# Refining a nanobody against a Helicobacter HP0268 domain

The surface this nanobody covers is a patch of β-strands and adjoining loops on an HP0268 domain-containing protein from Helicobacter. Aromatic and aliphatic side chains lie there among charged ones, alongside backbone groups available for hydrogen bonding.

Target sequence: MDFKLAKSTSQSAETTITLKEIQESVKDQEKFFYFSNENNHKDLLKIVEQFNKSGRSAYLREAKFGLDEKEYIYELHII

Starting nanobody: QVQLQESGGGLVQAGGSLRLSCAASGHTFSTRPMGWFRQAPGKEREFVGAILVKIDYASYADSVKDRFTISRDNAKNTVYLEMNNLKPEDTAVYYCAAASPSALNFGNEAGIQYWGQGTQVTVSS

Computed backbone of the complex, before any changes:
């Protein structure tokens, strides 16, 4: 399952990441990931569940940057 | 403690361009969402745009979308607001703002922890 990362201000190309890639990137350190609002919220919650099963705290929240409720991205915080 | 200092304001003719700078200190630049607000005379301060510096993600108010660009220079701990095709209604005091590291809503002032002193932009017709 591929998750869409939030686009940067300088890029128009979509980038994806898998759960395995997230796990390899995090290892045993605190890390943040930012996902596009095009992802299914329930699918992103599965990432939280996997980290919780491994004994790690993980939180999924919405980051809103403007007054438009559609202008948001997801923040995944793994502790 | 974060300290923010805006510069680059001034008088410009309609259709012109101006670049504002916001120098940040206090070693929190890379961890905080940064943004710009503006306040025209007699009006409430309003959101202009914000950048999540960590991932170079920016979002803008509809009124300035496609005319304004937020960028940053991490080496100088500085955020920029590039304003193009300026209109008289863009006349305002522009404030640099830093949100708390955990803030996730930047479209209002509730998540803003630090403000700059402001810089005046005047657009003549």
């Amino acid at each position: 399952m591929d998750f869409k990362l939030a686009k940067s201000t300088s890029q128009s190309a979509e980038t994806t990441i898998t759960l395995k890639e997230i796990q390899e990137s995090v290892k045993d350190q605190e890390k943040f990931f930012y996902f596009s609002n095009e992802n299914n919220h329930k699918d992103l919650l599965k990432i939280v569940e996997q980290f919780n099963k491994s004994g790690r705290s993980a939180y999924l929240r919405e980051a809103k940057f403007g007054l438009d409720e559609k202008e948001y991205i997801y923040e995944l915080h793994i502790i | 403690q974060v300290q923010l200092q805006e510069s680059g304001g001034g008088l410009v003719q309609a259709g012109g361009s101006l670049r504002l700078s916001c120098a940040a200190s206090g070693h929190t630049f890379s961890t905080r969402p940064m943004g710009w607000f503006r306040q025209a005379p007699g009006k409430e301060r309003e959101f202009v745009g914000a950048i999540l510096v960590k991932i170079d993600y920016a979002s803008y108010a509809d009124s300035v979308k496609d005319r304004f660009t937020i960028s940053r220079d991490n080496a100088k701990n500085t955020v920029y607001l590039e304003m193009n095709n300026l209109k008289p209604e863009d006349t305002a005091v522009y404030y640099c703002a830093a949100a708390s590291p955990s803030a996730l809503n930047f479209g209002n002032e509730a998540g803003i922890q630090y403000w700059g002193q402001g810089t005046q932009v005047t657009v003549s017709s």

All structures and binding outcomes here are computed predictions, and none has been measured. Residues are numbered sequentially along each chain, without an antibody numbering scheme.

At the start, the binder's CDR2 loop covers target Tyr34 with Leu52, Lys54 and Ile55. Binder Phe47, Leu52, Tyr57, Ser59 and Phe106 surround target Phe65, while Leu104 and Phe106 in CDR3 form backbone hydrogen bonds with target Lys64. Each step makes substitutions in the reference, meaning the best binder design so far.

## Step 1: CDR3 positions 101, 104 and 107

Following Pro101Ile, Leu104Gly and Gly107Thr, predicted affinity decreases relative to the starting design, which remains the reference.

Binder Pro101 and Gly107 make little contact, whereas Leu104 rests against target Arg61, Glu62 and Ala63. Removing that side chain may be costly in this pose, but the variant cannot be placed confidently, so the cause is uncertain.

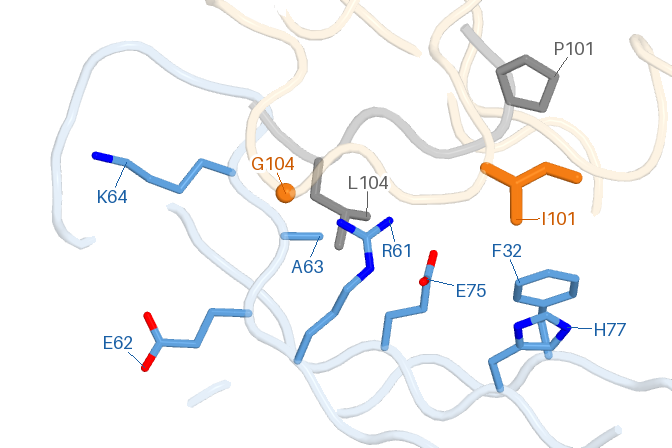
Leu104Gly and Pro101Ile near target Arg61, Glu62 and Ala63, with old side chains in gray, new ones in orange and target residues in blue. Dashes in these pictures mark polar contacts in a single prediction; only those that persist from model to model count as bonds in the text.

## Step 2: Positions 54 and 105

The variant with Lys54Tyr and Asn105Ser is predicted to be affinity-lowering and is set aside.

Binder Lys54 lies against target Tyr34 and hydrogen-bonds to it, while binder Asn105 only grazes target Lys64. A bulky ring may fit poorly at position 54, though there is no reliable pose to confirm this.

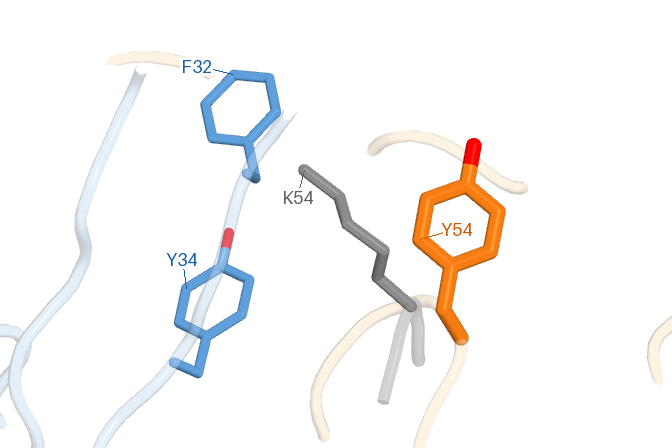
Lys54Tyr, overlaid on the reference pose, beside target Phe32 and Tyr34.

## Step 3: CDR2 position 58

After Ala58His, the modelled interface is plausibly less stable, so alanine stays.

Binder Ala58 has no steady contact to lose, and the variant has no dependable pose, so contacts do not explain the result. Histidine may simply be too large here.

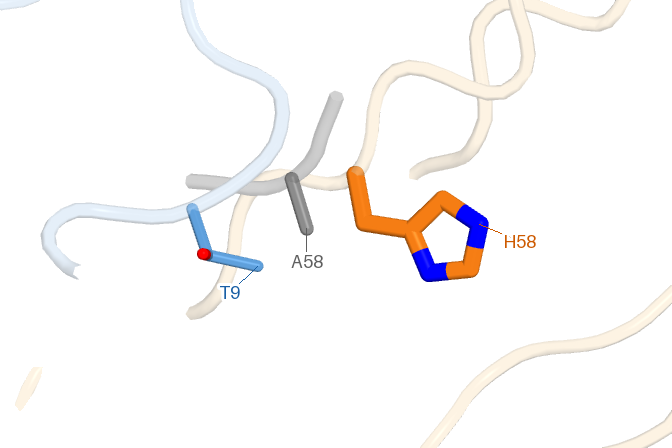
Ala58His beside target Thr9.

## Step 4: Positions 52, 54, 106 and 107

With Leu52Lys, Lys54His, Phe106Trp and Gly107Ile, predicted binding goes down, and the reference stands.

Binder Leu52 sits against target Tyr34 and Phe65, and binder Phe106 also touches the latter. Lysine at position 52 would bury a charge between aromatic rings, which is usually costly. With four substitutions and an uncertain pose, that is only one possible cause.

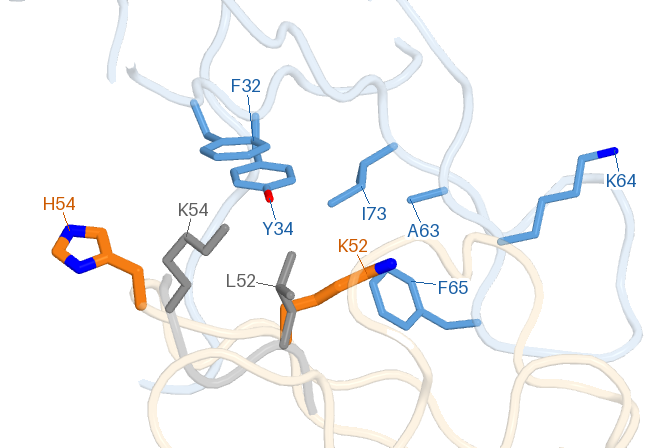
Leu52Lys and Lys54His, overlaid on the reference pose, near target Tyr34, Phe65 and Ile73.

## Step 5: CDR2 position 57

With Tyr57Pro in place, the binder is predicted to underperform the reference, and the substitution is dropped.

Binder Tyr57 spans target Ala6, Lys7, Phe65 and Ile73. Proline lacks that reach and restricts the backbone, either of which could explain why the variant finds no convincing pose.

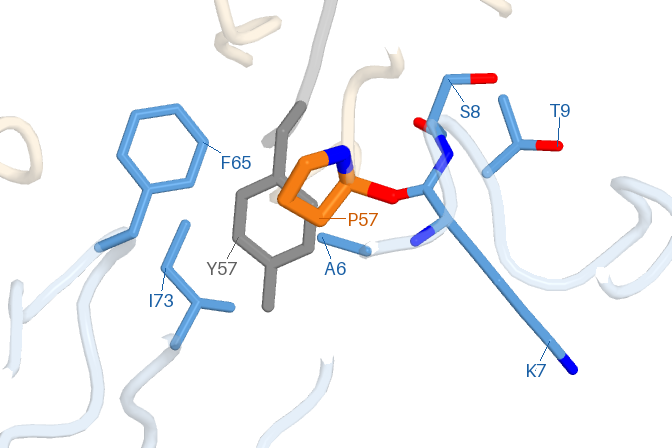
Tyr57Pro near target Ala6, Lys7, Phe65 and Ile73.

## Step 6: Positions 52, 104, 105 and 107

Put simply, Leu52Tyr, Leu104Ser, Asn105Thr and Gly107Tyr are expected to make the binder stick less tightly. None is kept.

Both binder leucines pack against the target, while Asn105 and Gly107 only brush it. Tyrosine at position 52 might crowd target Tyr34 and Phe65, but without a trustworthy pose the individual effects remain unknown.

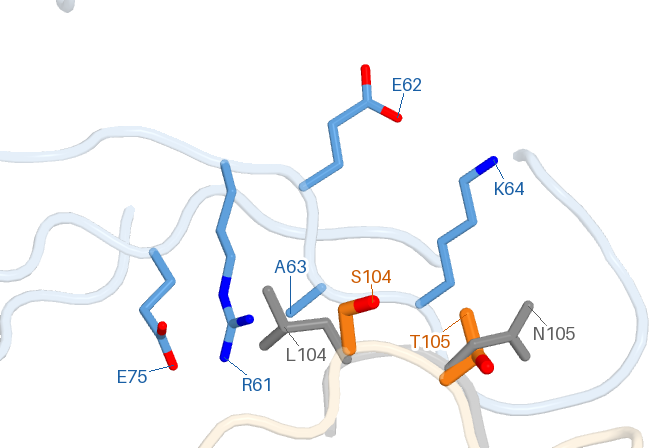
Leu104Ser and Asn105Thr along target Arg61 to Lys64.

## Step 7: Positions 55, 57, 102 and 104

Following Ile55Thr, Tyr57Leu, Ser102Gly and Leu104Glu, computed affinity decreases, leaving the reference unchanged.

The new pose is unresolved. Threonine offers target Tyr34 less nonpolar surface than binder Ile55 does, leucine is shorter than tyrosine, and binder Glu104 could be repelled by target Glu62. Any of these might contribute.

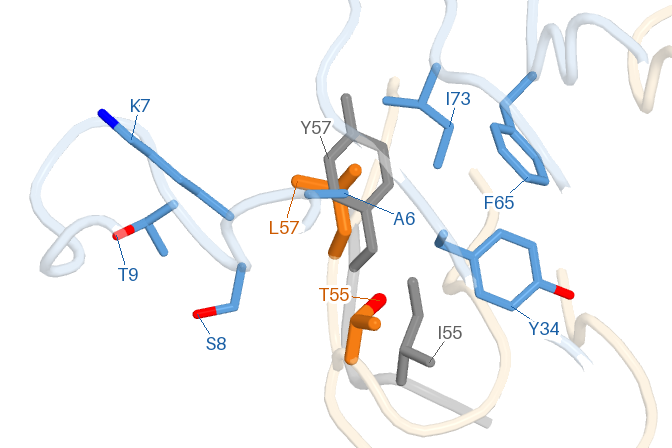
Tyr57Leu and Ile55Thr near target Lys7, Tyr34, Phe65 and Ile73.

## Step 8: Positions 52, 54, 56 and 105

The combination of Leu52Arg, Lys54Asp, Asp56Tyr and Asn105Trp is modelled as affinity-lowering and is discarded.

Binder Asp56 and Asn105 hardly reach the target, whereas positions 52 and 54 both cover target Tyr34. Arginine and aspartate plausibly suit that aromatic surface poorly, although the variant's placement is too uncertain to tell.

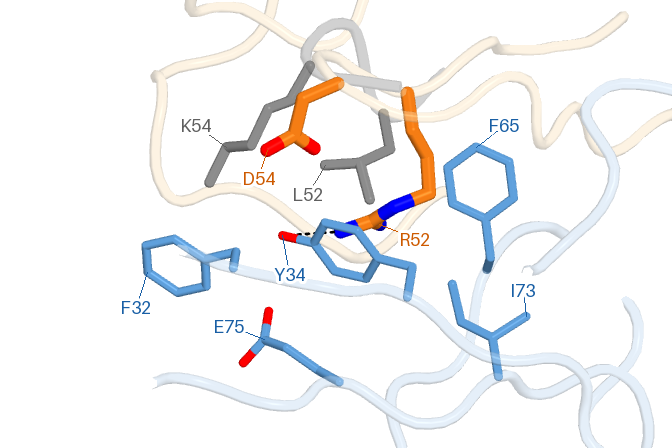
Leu52Arg and Lys54Asp near target Phe32, Tyr34 and Phe65.

## Step 9: Positions 33, 54 and 58

After Pro33Ile, Lys54Val and Ala58Thr, the modelled interface is plausibly far more stable. This variant becomes the reference.

In CDR1, Ile33 reaches target Phe65, where proline made no steady contact. Binder Val54 gives up lysine's hydrogen bond but still covers target Tyr34, and binder Thr58 just brushes target Ser8. Better nonpolar coverage of the target rings is a reasonable explanation, though no substitution can be credited alone.

Binder Arg32 also settles against target Phe32 and forms a salt bridge with target Glu75, despite approaching positively charged target Arg61. Meanwhile, binder Tyr57 leaves target Ala6, and binder Lys65 loses its salt bridge to target Glu71.

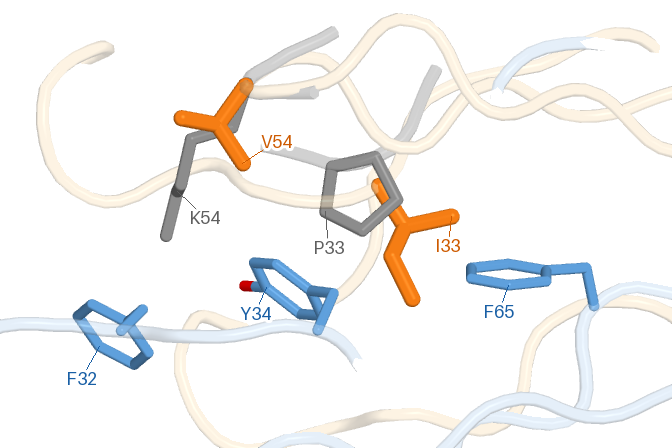
Lys54Val and Pro33Ile with target Phe32, Tyr34 and Phe65.

## Step 10: Positions 31, 57 and 101

With Thr31Arg, Tyr57Arg and Pro101Ile, predicted binding goes up, and all three are carried forward.

The pose shifts. Binder position 31, previously without steady contact, takes over from its neighbour Arg32 at target Phe32 and Glu75, again close to target Arg61. Binder Arg57 keeps tyrosine's contact with target Phe65 and hydrogen-bonds to the backbone of target Lys7. Arginine suits such borders because its stem can pack while its tip makes polar bonds.

Binder Ile101 adds packing on target Tyr34 and Ala63 that proline lacked. Target Ile73 trades binder position 57 for Leu52 and Ile55, and framework Phe47 reaches target Leu67. Pro101Ile also appeared in step 1, showing that a losing combination need not rule out its members.

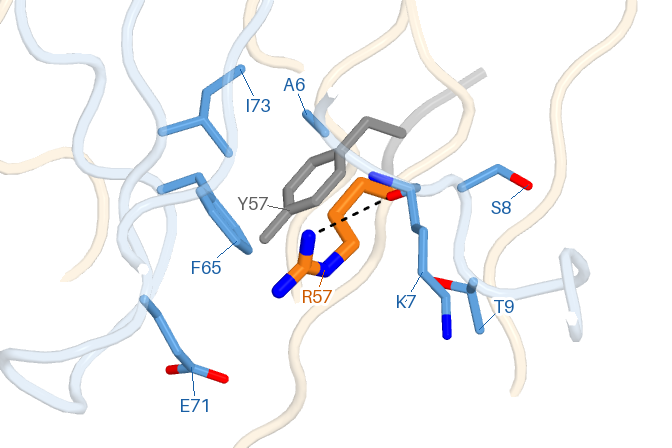
Tyr57Arg near target Lys7, Phe65, Glu71 and Ile73.

## Step 11: CDR2 position 52

With Leu52Ile in place, the binder is predicted to outperform the reference, and replaces it.

Both isomers touch target Phe65 and Ile73. Elsewhere, binder Phe47 gains target Gly66 and binder Ile101 gains target Glu75, while binder Phe106 leaves target Phe65. Branching closer to the backbone may seat the loop better, but the contacts at position 52 do not reveal why.

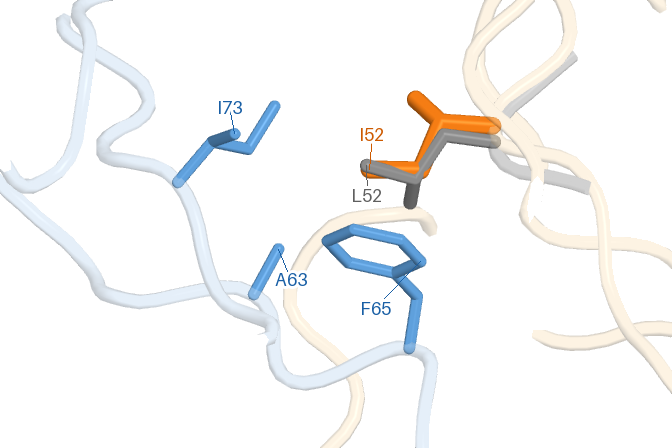
Leu52Ile beside target Ala63, Phe65 and Ile73.

## Step 12: Positions 31, 52 and 58

Arg31Thr, Ile52Leu and Thr58Ala are expected to make the binder stick far less tightly, so the reference is retained.

All three restore starting residues. In the reference, binder Thr58 now hydrogen-bonds to target Thr9 through both backbone and side chain. Alanine loses these bonds, and the backbone pairing of binder Asp56 with target Thr9 also disappears. Binder Thr31 loses arginine's contact with target Phe32, while Leu52 undoes step 11.

New contacts, including binder Arg32 on target Phe32 and binder Leu52 on target Tyr34, evidently fail to compensate. The large drop probably reflects several losses together.

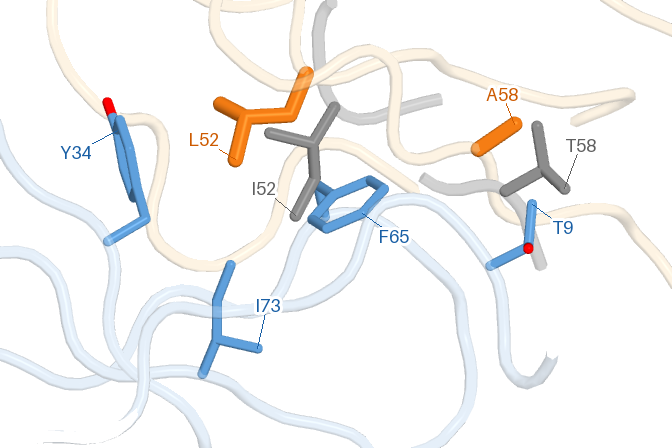
Ile52Leu and Thr58Ala near target Thr9, Tyr34, Phe65 and Ile73.

## Step 13: CDR1 position 33

Following Ile33Val, predicted affinity decreases, and isoleucine stays.

Valine is one carbon shorter and only skims target Phe65, against which isoleucine packs. Binder Phe106 regains contact with that ring without rescuing the result. This single substitution suggests that reach matters at position 33.

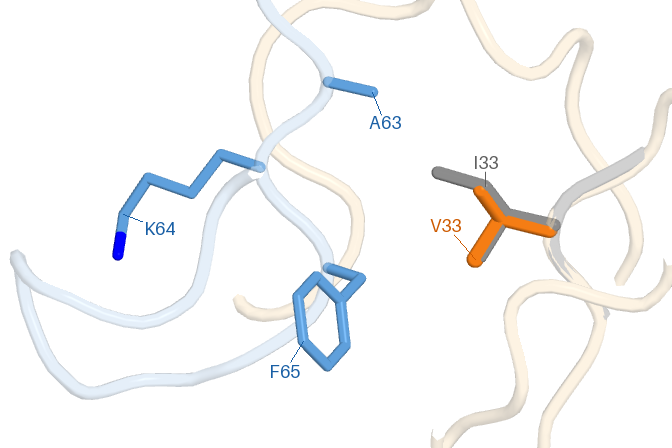
Ile33Val beside target Ala63, Lys64 and Phe65.

## Step 14: Positions 33 and 106

The variant with Ile33Glu and Phe106Glu is predicted to be strongly affinity-lowering and is rejected.

Binder Ile33 covers target Phe65, and binder Phe106 pairs its backbone with target Lys64. No reliable pose emerges with the glutamates, plausibly because two carboxylates would have to shed water beside a nonpolar surface.

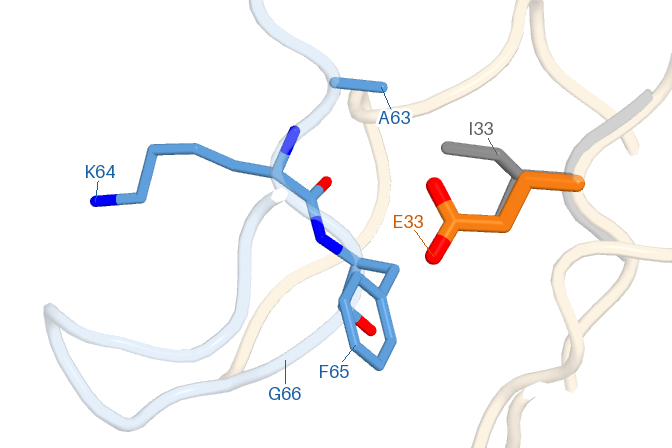
Ile33Glu, overlaid on the reference pose, near target Ala63 to Gly66.

## Step 15: CDR3 positions 102 and 104

With Ser102Gly and Leu104Gly, computed binding goes up, giving a new reference.

Binder Gly102 exchanges serine's packing on target Arg61 for a backbone-to-backbone hydrogen bond with target Glu62. Binder Ile33 and Ile101 both gain contact with target Ala63, although Ile101 leaves target Tyr34. Glycine's flexibility may let the loop approach the strand more closely.

Binder Leu104 was well packed in step 1, but by now it only grazes target Lys64, as glycine does. Its removal therefore probably costs little in this pose.

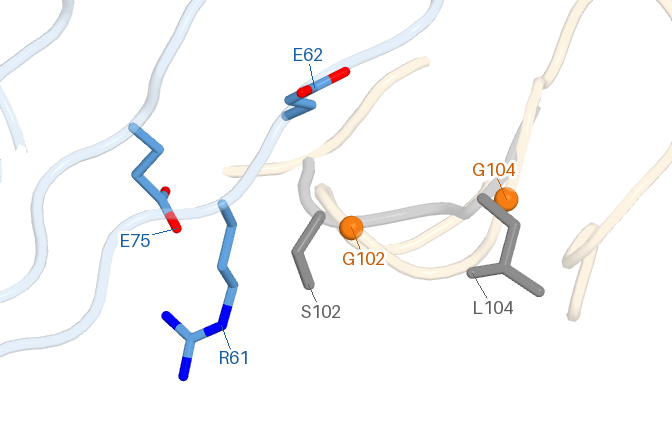
Ser102Gly and Leu104Gly near target Arg61, Glu62 and Glu75.

## Step 16: CDR3 positions 99, 107, 109 and 111

After Ala99Ile, Gly107Thr, Glu109Pro and Gly111Asn, the modelled interface is plausibly more stable. All four are kept.

Binder Thr107 rests against target Gly66 and Leu67, which glycine scarcely reached. The other three positions make no steady target contact before or after. The added packing is the visible explanation, but effects on loop shape, such as stiffening by proline, could also contribute.

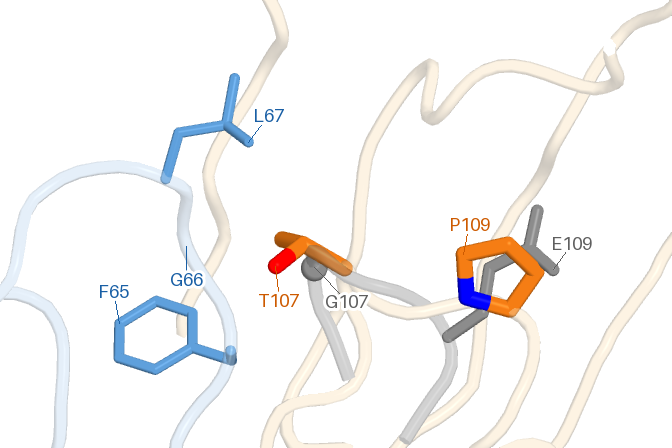
Gly107Thr and Glu109Pro with target Phe65, Gly66 and Leu67.

## What this target wants from a binder

The step 16 design is the best overall, with a confidently modelled interface and far better predicted binding than the start.

Final nanobody: QVQLQESGGGLVQAGGSLRLSCAASGHTFSRRIMGWFRQAPGKEREFVGAIIVVIDRTSYADSVKDRFTISRDNAKNTVYLEMNNLKPEDTAVYYCAAISIGAGNFTNPANIQYWGQGTQVTVSS

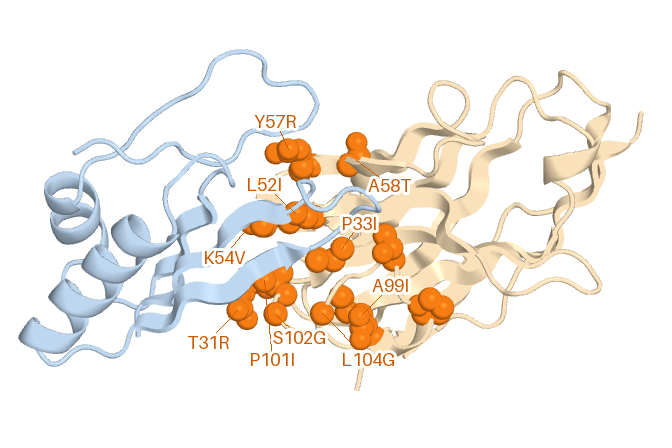
The final complex, with the target in pale blue, the binder in pale orange and side chains that differ from the start as orange spheres.

The predictions favor branched, nonpolar side chains over target Tyr34, Ala63, Phe65 and Ile73, supplied by binder Ile33, Ile52, Val54, Ile55 and Ile101. Shape matters, since isoleucine beats valine at position 33 and leucine at position 52. Binder Phe47 and Thr107 extend the packing to target Leu67.

Around this core, the favored design places binder Arg31 against target Phe32 and adds hydrogen bonds. Binder Asp56 and Thr58 engage target Thr9, binder Arg57 reaches the backbone of target Lys7, and binder Ser59 meets target Glu71. In CDR3, Gly102, Phe106 and Asn105 bond to the target backbone at Glu62, Lys64 and Gly66, respectively.

The predictions disfavor histidine at binder position 58 and proline at 57. They also argue against charges at 33, 52 and 106 and bulky rings at 52 and 54, although those warnings come only from combined substitutions.